Mutations in a nanobody designed against a LOV domain-containing protein from rosids

Target sequence: MESQLARIEQSFNARYSLRVREALDELHHNFTITDPAFPGHPIVFASRGFLKMSGFLREEVVGNNGRIFQGPKTNRKTVMEIREAIREERAVRVHILNYRKDGTPFWMLFQMSPVFSKEDGSGVHFIGVQVPLREAKN

Starting nanobody, numbered sequentially along the chain: QVQLQESGGGLVQAGGSLRLSCAASGTTLSLDVSGWYRQAPGKERELVAGIIVGDITNYADSVKSRFTISRDNAKNTVYLQMNSLKPEDTAVYYCAAILFSRNINLYWGQGTQVTVSS

This is the structural model for those sequences.
Amino acid sequence: MESQLARIEQSFNARYSLRVREALDELHHNFTITDPAFPGHPIVFASRGFLKMSGFLREEVVGNNGRIFQGPKTNRKTVMEIREAIREERAVRVHILNYRKDGTPFWMLFQMSPVFSKEDGSGVHFIGVQVPLREAKN
Amino acid sequence: QVQLQESGGGLVQAGGSLRLSCAASGTTLSLDVSGWYRQAPGKERELVAGIIVGDITNYADSVKSRFTISRDNAKNTVYLQMNSLKPEDTAVYYCAAILFSRNINLYWGQGTQVTVSS
């Protein structure tokens, strides 16, 4: 039986060429891509830089919703702004407090943009750029 | 149809400066993820500098502190300011951009020659 992780990886690799995947890792530091066509609106791609910065393994990230990076001090209004942008299929750019796997809070610049697969705007993915700015304490 | 066009290359003496420009046409999408690559004869193409949202940049170690990437999204243009040029910087410089449309598409310019004489 094929796991959800394996199905997600196959779908992403079939859609995006090796050259694009390499350029994502080279040109930029920290990307995730999400796909609402899968249950739970999971992350379908995480760059090597993102995994290193966050301290998560690929298998802990791919297949999960991006809320796994949130924590107690994450501003709920900012989270609602992101959710509204997803619902409205529009871009959003916010500063949000996120957490590394070890629990270290840090401020992040998050920019998310929709990618439309049809002329009528249906069939959307979301590309999220996550740039760590600073640790929240010390 | 999306096109990237580089300009600003040429011949310069070591220690000199050049500013490369890369203008995008055929799209209204922002160049929020873009960069410069270079390829010297007999070598593989390598990343020189990348830039994303919030003017967050990434540089190859060989060009740090000498080169500065920037962009003007209103003009859909990305720049590379190259200072303190060395003969080993001689290469064809290519602009690259990732545009988030129906697919994630990678676009390349045609390249501009930079030649640094000793």
């Amino acid at each position: 039986m094929e796991s959800q992780l394996a199905r997600i990886e196959q779908s992403f690799n079939a859609r995006y060429s090796l050259r694009v995947r390499e350029a994502l890792d080279e040109l930029h530091h920290n990307f995730t891509i999400t796909d609402p066509a899968f249950p739970g609106h999971p992350i379908v791609f995480a760059s090597r830089g993102f995994l290193k910065m966050s301290g998560f393994l690929r298998e802990e990230v791919v297949g999960n919703n991006g809320r796994i990076f949130q924590g107690p001090k994450t501003n709920r209004k900012t989270v609602m702004e992101i959710r509204e942008a997803i619902r409205e299929e529009r871009a959003v750019r916010v500063h949000i407090l996120n957490y590394r796997k070890d629990g270290t809070p840090f401020w992040m610049l998050f920019q998310m943009s929709p990618v439309f697969s049809k002329e009528d705007g249906s069939g959307v993915h979301f590309i999220g750029v996550q740039v760590p700015l600073r640790e929240a304490k010390n | 149809q999306v096109q990237l066009q580089e300009s600003g290359g040429g011949l310069v003496q070591a220690g000199g400066s050049l500013r490369l420009s890369c203008a995008a046409s055929g799209t209204t999408l922002s160049l929020d993820v873009s960069g410069w690559y270079r390829q010297a004869p007999g070598k593989e193409r390598e990343l020189v500098a990348g830039i994303i949202v919030g003017d967050i940049t990434n540089y190859a170690d060989s060009v740090k502190s000498r080169f500065t990437i920037s962009r003007d999204n209103a003009k859909n243009t990305v720049y590379l300011q190259m200072n303190s040029l060395k003969p080993e910087d001689t290469a064809v410089y290519y602009c690259a951009a990732i545009l988030f449309s129906r697919n994630i598409n990678l676009y390349w310019g045609q390249g501009t020659q930079v030649t640094v004489s000793s």

All structures and effects described here are unverified computational predictions, not measurements.

In trial 1, the combined G50L and I52H change was predicted to hurt binding severely. In CDR2, G50 had grazed target L27, and I52 had packed against target H28 and V131. The variant could not be placed reliably. Leucine may have crowded a site that previously held no side chain, or histidine may have suited the packing poorly.

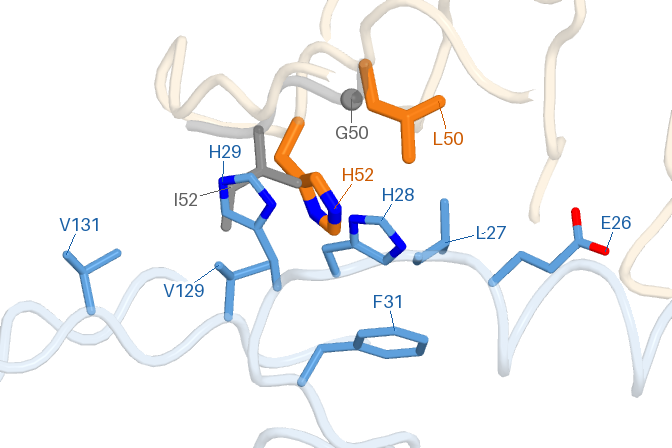
G50L and I52H near target L27, H28 and V131, with old side chains in gray, new ones in orange and target residues in blue. These views use one predicted model apiece and draw its polar contacts as dashes; the discussion ignores those that don't recur across predictions.

Introduced into the reference (the best design so far) in trial 2, I52L, V53I and S101P produced a predicted loss in binding. Residue 52 traded target H28 and V131 for H29 and V129, and residue 53 moved from target L109 to Q111. In CDR3, residue 101 brushed target F116 instead of V115. The contacts shifted without revealing which mutation was costly.

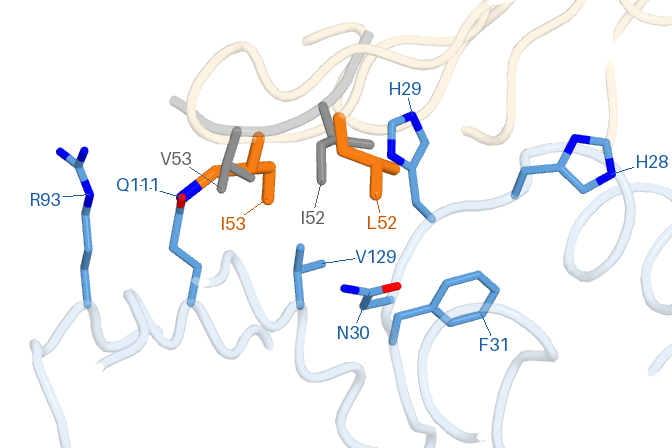
I52L and V53I near target H28, H29, Q111 and V129.

The G50R and I104V variant of trial 3 looked like a far worse binder than the reference in the prediction. No dependable pose emerged to compare with the packing of CDR3 residue I104 against target Y16 and I127. As in trial 1, a large side chain had replaced G50, suggesting little room beside target L27.

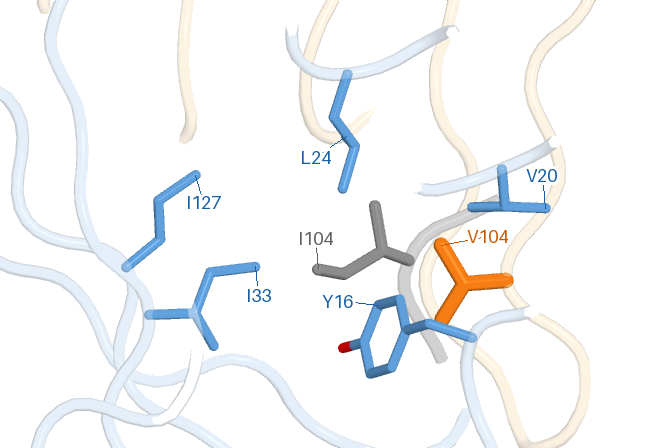
I104V near target Y16, V20 and I127.

In trial 4, S101P alone was computed to be neutral for binding. Serine had skimmed target V115, and proline skimmed S117, so this position seemed peripheral. Small packing gains elsewhere accompanied the loss of framework Y37's contact with target L27. The reference was kept, and the result pointed to the CDR2 mutations as the likelier cause of the loss in trial 2.

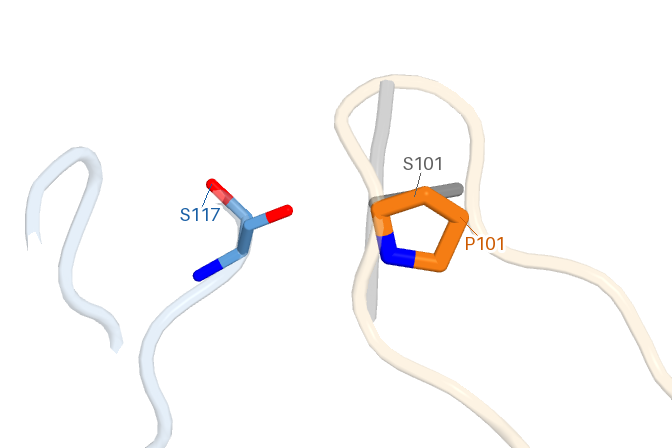
S101P beside target S117, with the old binder superposed on the new pose.

In trial 5, I52Y and N58L produced a large predicted loss in binding. N58, in CDR2, had hydrogen-bonded to the backbone of target E26 and rested on H29. Leucine could not supply that bond, and tyrosine may have been too bulky at position 52, but the modelled complex was too uncertain to separate these explanations.

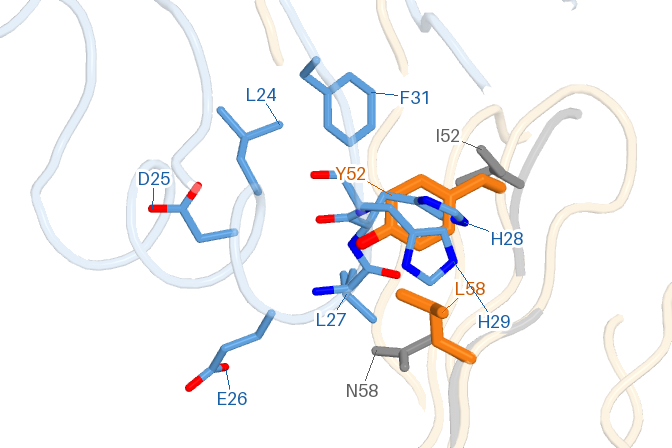
I52Y and N58L near target E26, H28 and H29, with the variant superposed on the earlier pose.

The I104V variant of trial 6 looked like a better binder than the reference in the model, and replaced it. Isoleucine had packed against target Y16 and I127. Valine packed against R15, Y16 and V20 and formed a backbone-to-backbone hydrogen bond with R15. Losing one carbon probably let CDR3 settle closer to this helical region while staying hydrophobic. The result also implicated G50R in the loss in trial 3.

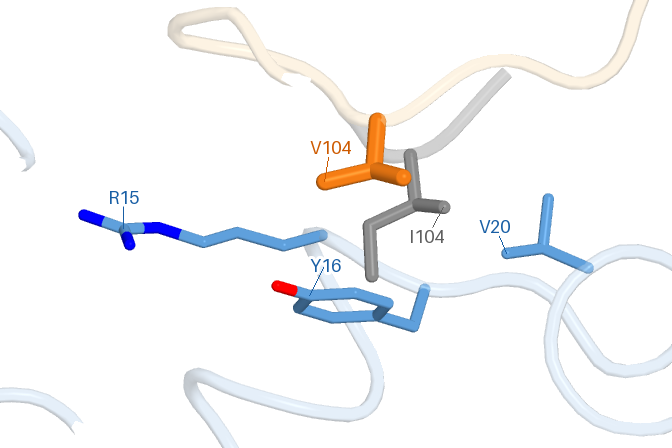
I104V near target R15, Y16 and V20, with the old binder superposed on the new pose.

In trial 7, the T57L, R102F and L106Y changes were predicted to hurt binding greatly. CDR3 residue R102 had formed a salt bridge with target D120. Phenylalanine gave this up for packing on K118 and a backbone hydrogen bond with S117. Residue 57 remained marginal, and Y106 lay on target A23 as leucine had. The lost charge pair was a plausible cause, although binder R45 gained a salt bridge with target E26.

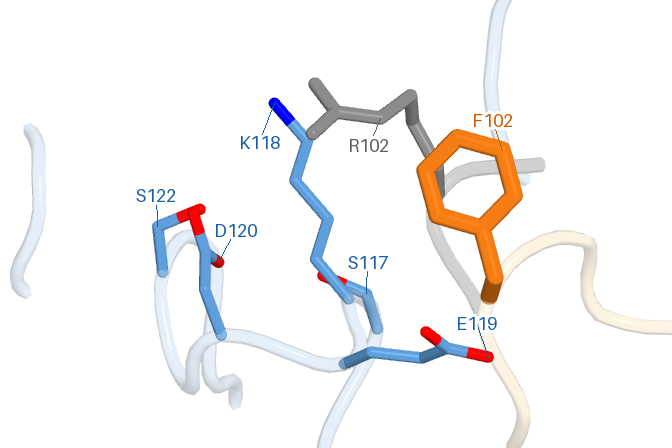
R102F near target S117, K118 and D120.

In trial 8, I56L, F100S and V104I produced a steep predicted loss in binding, and no credible pose. I56, in CDR2, had packed against target H28, Q111 and V129, and F100, in CDR3, against Y16 and V115. Serine removed an aromatic ring from a hydrophobic patch, while V104I reversed the earlier improvement. Both probably contributed.

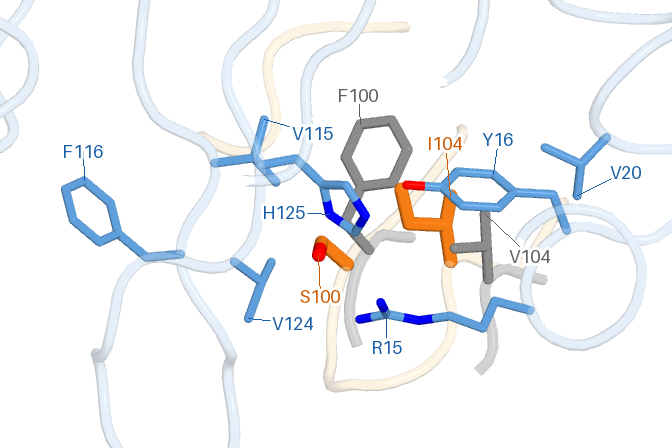
F100S and V104I near target R15, Y16, V20 and V115.

The N58Y variant of trial 9 was predicted to be a better binder and became the reference. Asparagine had hydrogen-bonded to the backbone of target E26 and L27. Tyrosine lost those bonds but kept the packing on L27 and H28, while framework L47 gained contact with target E26. The broad ring may have covered this loop well enough to make the bonds dispensable.

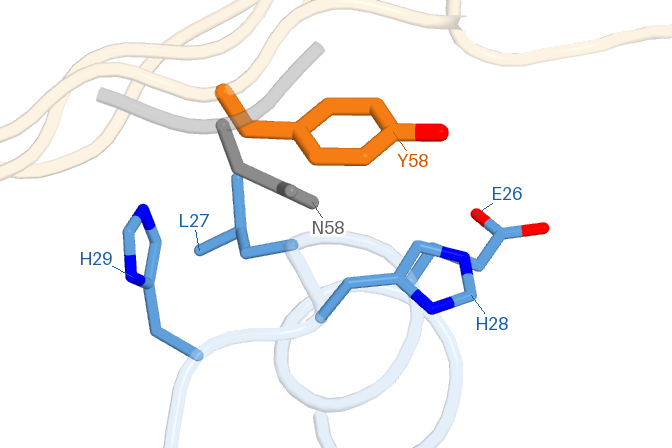
N58Y near target E26, L27, H28 and H29.

In trial 10, S101G was neutral for predicted binding and was not retained. Serine had only brushed target R15, whereas glycine made a backbone hydrogen bond to it. Added flexibility may have offset that bond. As with proline, the side chain here seemed to matter little.

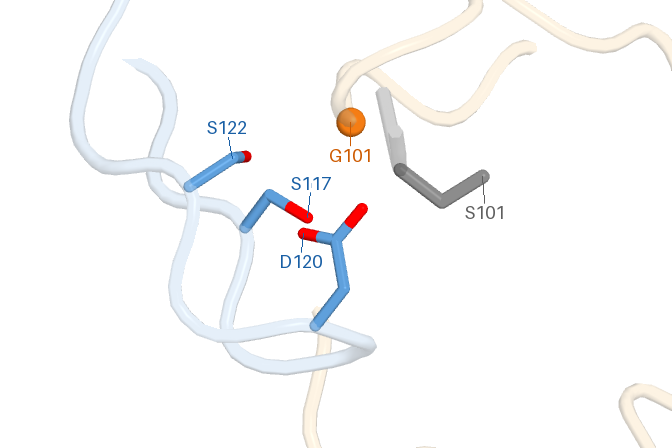
S101G near target S117, D120 and S122.

In trial 11, T27R, S101L and L106D produced a large loss in computed binding. T27, in CDR1, had made no lasting contact, and S101 very little, but L106, in CDR3, had packed against target R19 and A23. Placing a short, charged aspartate on this helix was a likely liability, though the variant had no reliable pose in which to check this.

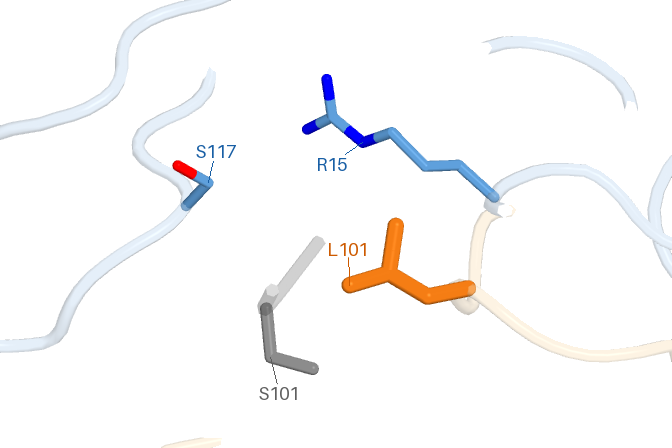
S101L near target R15 and S117, with the variant superposed on the earlier pose.

The L29Y, V104Q and L106E variant of trial 12 looked like a much worse binder in the model. In CDR1, Y29 added target F116 to leucine's contact with K118. E106 formed a salt bridge with target R19 and packed on V20 instead of A23. Q104, however, lost valine's backbone bond to target R15 and its packing on R15 and Y16. The new contacts apparently could not make up for losing this small hydrophobic anchor.

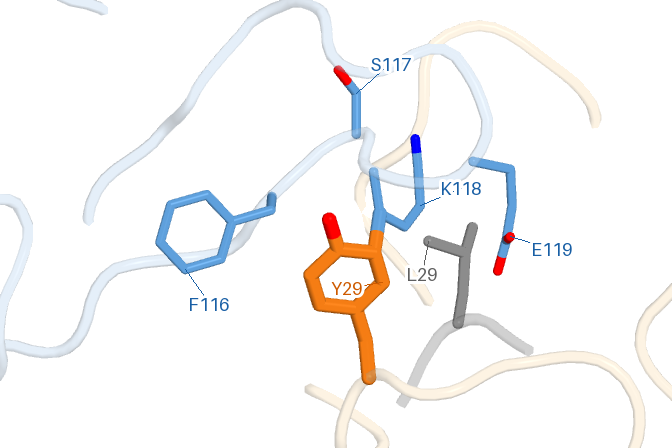
L29Y near target F116 and K118.

In trial 13, the paired V53I and I56V change was predicted to help binding and was carried forward. Valine at position 53 had reached target S113 and I127, and isoleucine extended this to Q111, M112 and V129. V56 kept its predecessor's contacts with target H29 and V129, exchanged Q111 for V131 and gained a backbone hydrogen bond to H29. Lengthening one side chain while shortening its neighbor seemed to fit CDR2 better to the target's sheet, despite a few contacts lost elsewhere.

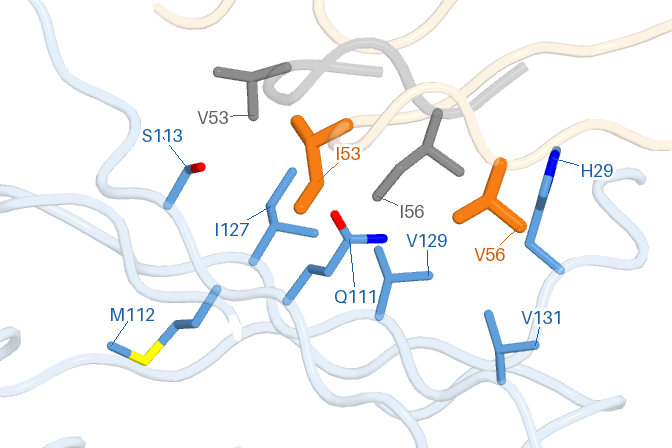
V53I and I56V near target H29, Q111, S113, I127, V129 and V131.

In trial 14, I51E produced a large predicted loss in binding. This CDR2 isoleucine had hardly touched target H29, and glutamate made no stable contact, so direct interactions did not explain the result. Position 51 usually faces a nanobody's core, where a charge could disturb the loop. Consistent with this, V56 lost its bond to target H29 and its packing on V131.

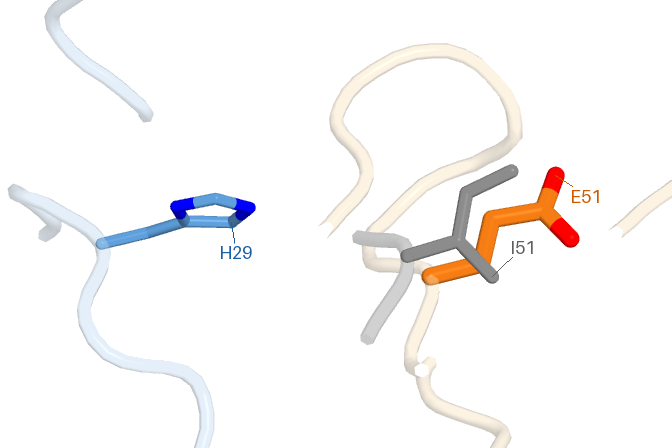
I51E beside target H29.

The V56Q variant of trial 15 looked neither better nor worse than the reference in predicted binding, and valine was kept. Glutamine preserved the backbone bond to target H29 and the packing on V129 and V131. It gained a hydrogen bond to Q111 but no longer packed on H29, apparently an even exchange.

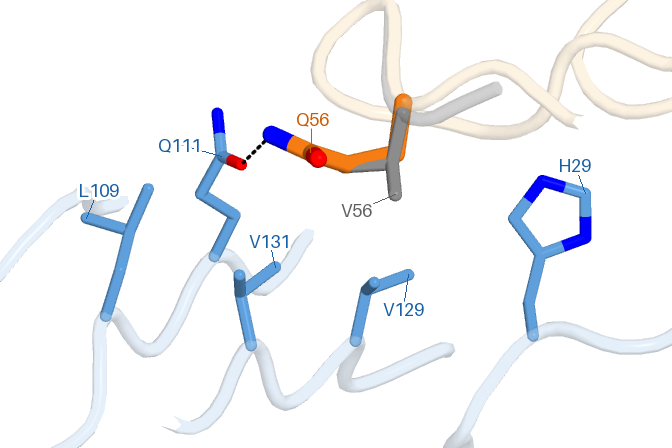
V56Q near target H29, Q111, V129 and V131.

In trial 16, L29I and R102K were together predicted to hurt binding. Residue 29 lost a faint contact with target F116. R102 had made a backbone hydrogen bond to target D120, whereas lysine merely grazed R15, and binder T28, V56 and S101 also lost hydrogen bonds. Positive charge alone seemed insufficient to hold CDR3 against the target at this point.

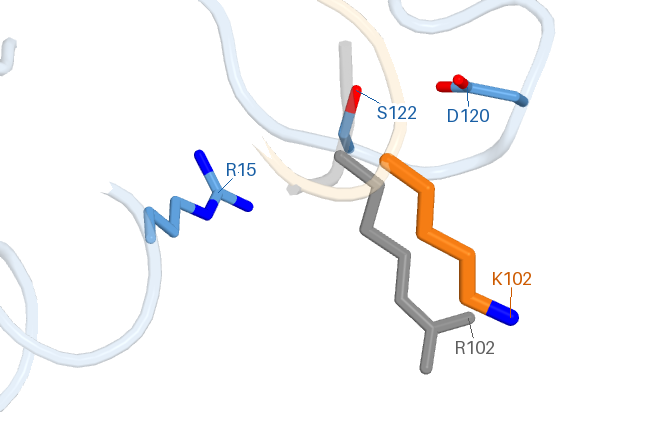
R102K near target R15, D120 and S122.

In trial 17, G54Q produced a predicted loss in binding. This CDR2 glycine had lain lightly against target Q111. Glutamine packed on Q111 and hydrogen-bonded to S113 and the backbone of V92 and M112. However, V56 lost its bond to target H29 and its contact with V131, and V104 lost its packing on target R15. Accommodating the new side chain may have displaced more valuable contacts.

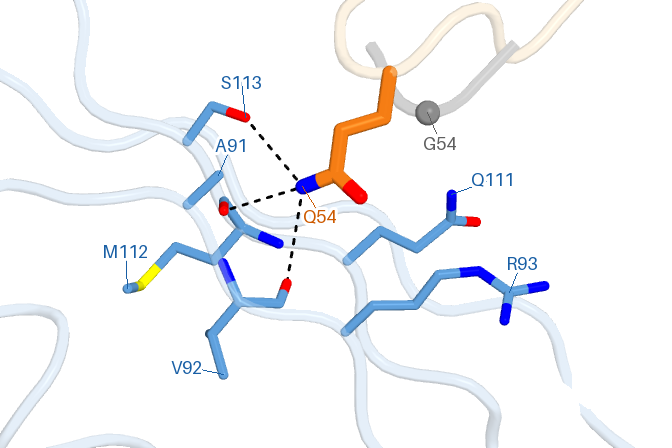
G54Q near target V92, Q111, M112 and S113.

The L29I, D32N and Y58S variant of trial 18 looked like a better binder in the model and became the reference. Residue 29 again lost its faint contact with target F116, and residue 32, also in CDR1, just touched V115 before and after. S58 kept tyrosine's packing on target H29 but not H28. These contacts did not explain the gain, and no single mutation could be credited. The result did suggest that position 58 needed no aromatic ring and that R102K had been the costlier mutation in trial 16.

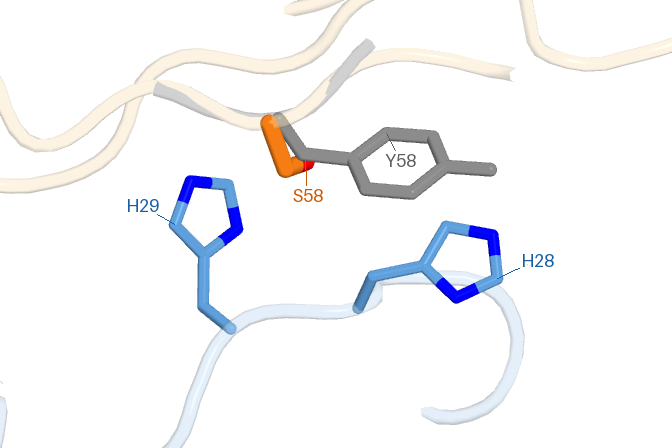
Y58S near target H28 and H29.

This variant was the best overall. It carried L29I, D32N, V53I, I56V, N58S and I104V, and was predicted, with a confidently modelled interface, to bind far better than the starting nanobody.

Final sequence: QVQLQESGGGLVQAGGSLRLSCAASGTTISLNVSGWYRQAPGKERELVAGIIIGDVTSYADSVKSRFTISRDNAKNTVYLQMNSLKPEDTAVYYCAAILFSRNVNLYWGQGTQVTVSS

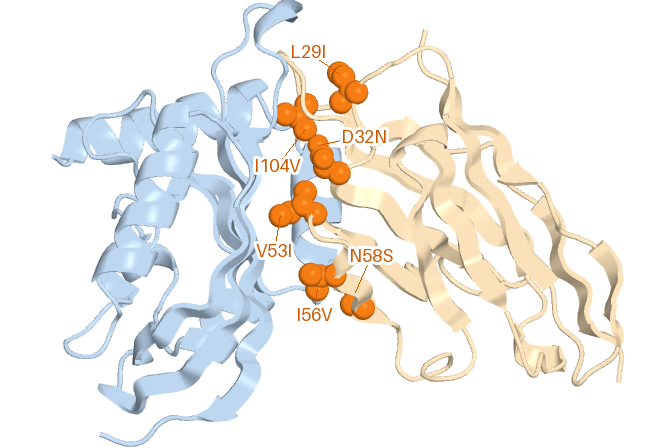
The final complex, with the target in pale blue, the binder in pale orange and side chains differing from the start as orange spheres.

The predictions favored a largely hydrophobic interface built from CDR2 and CDR3. In CDR2, branched aliphatic side chains suited the target's sheet: I52 lay on H29, F31 and V129, I53 spanned Q111 to S113, I127 and V129, and V56 covered H29, V129 and V131, where glutamine also served. In CDR3, aromatic F100 sat on target Y16, V115, F116 and I127, small V104 fitted against R15, Y16, V20 and F116, and I98 and L106 covered the helix from R19 to L24. Hydrogen bonds from R102 to target D120 and framework Y37 to target E26 supplemented this packing.

Positions 58 and 101 accepted several side chains. The predictions disfavored a charge at position 51 and glutamine in place of G54. On the weaker evidence of combined mutations, they also disfavored bulk at 50, replacement of I52 or R102, polar residues at 100 or 104, and acidic or aromatic residues at 106. Added hydrogen bonds or salt bridges brought no predicted benefit when established packing was lost along the way.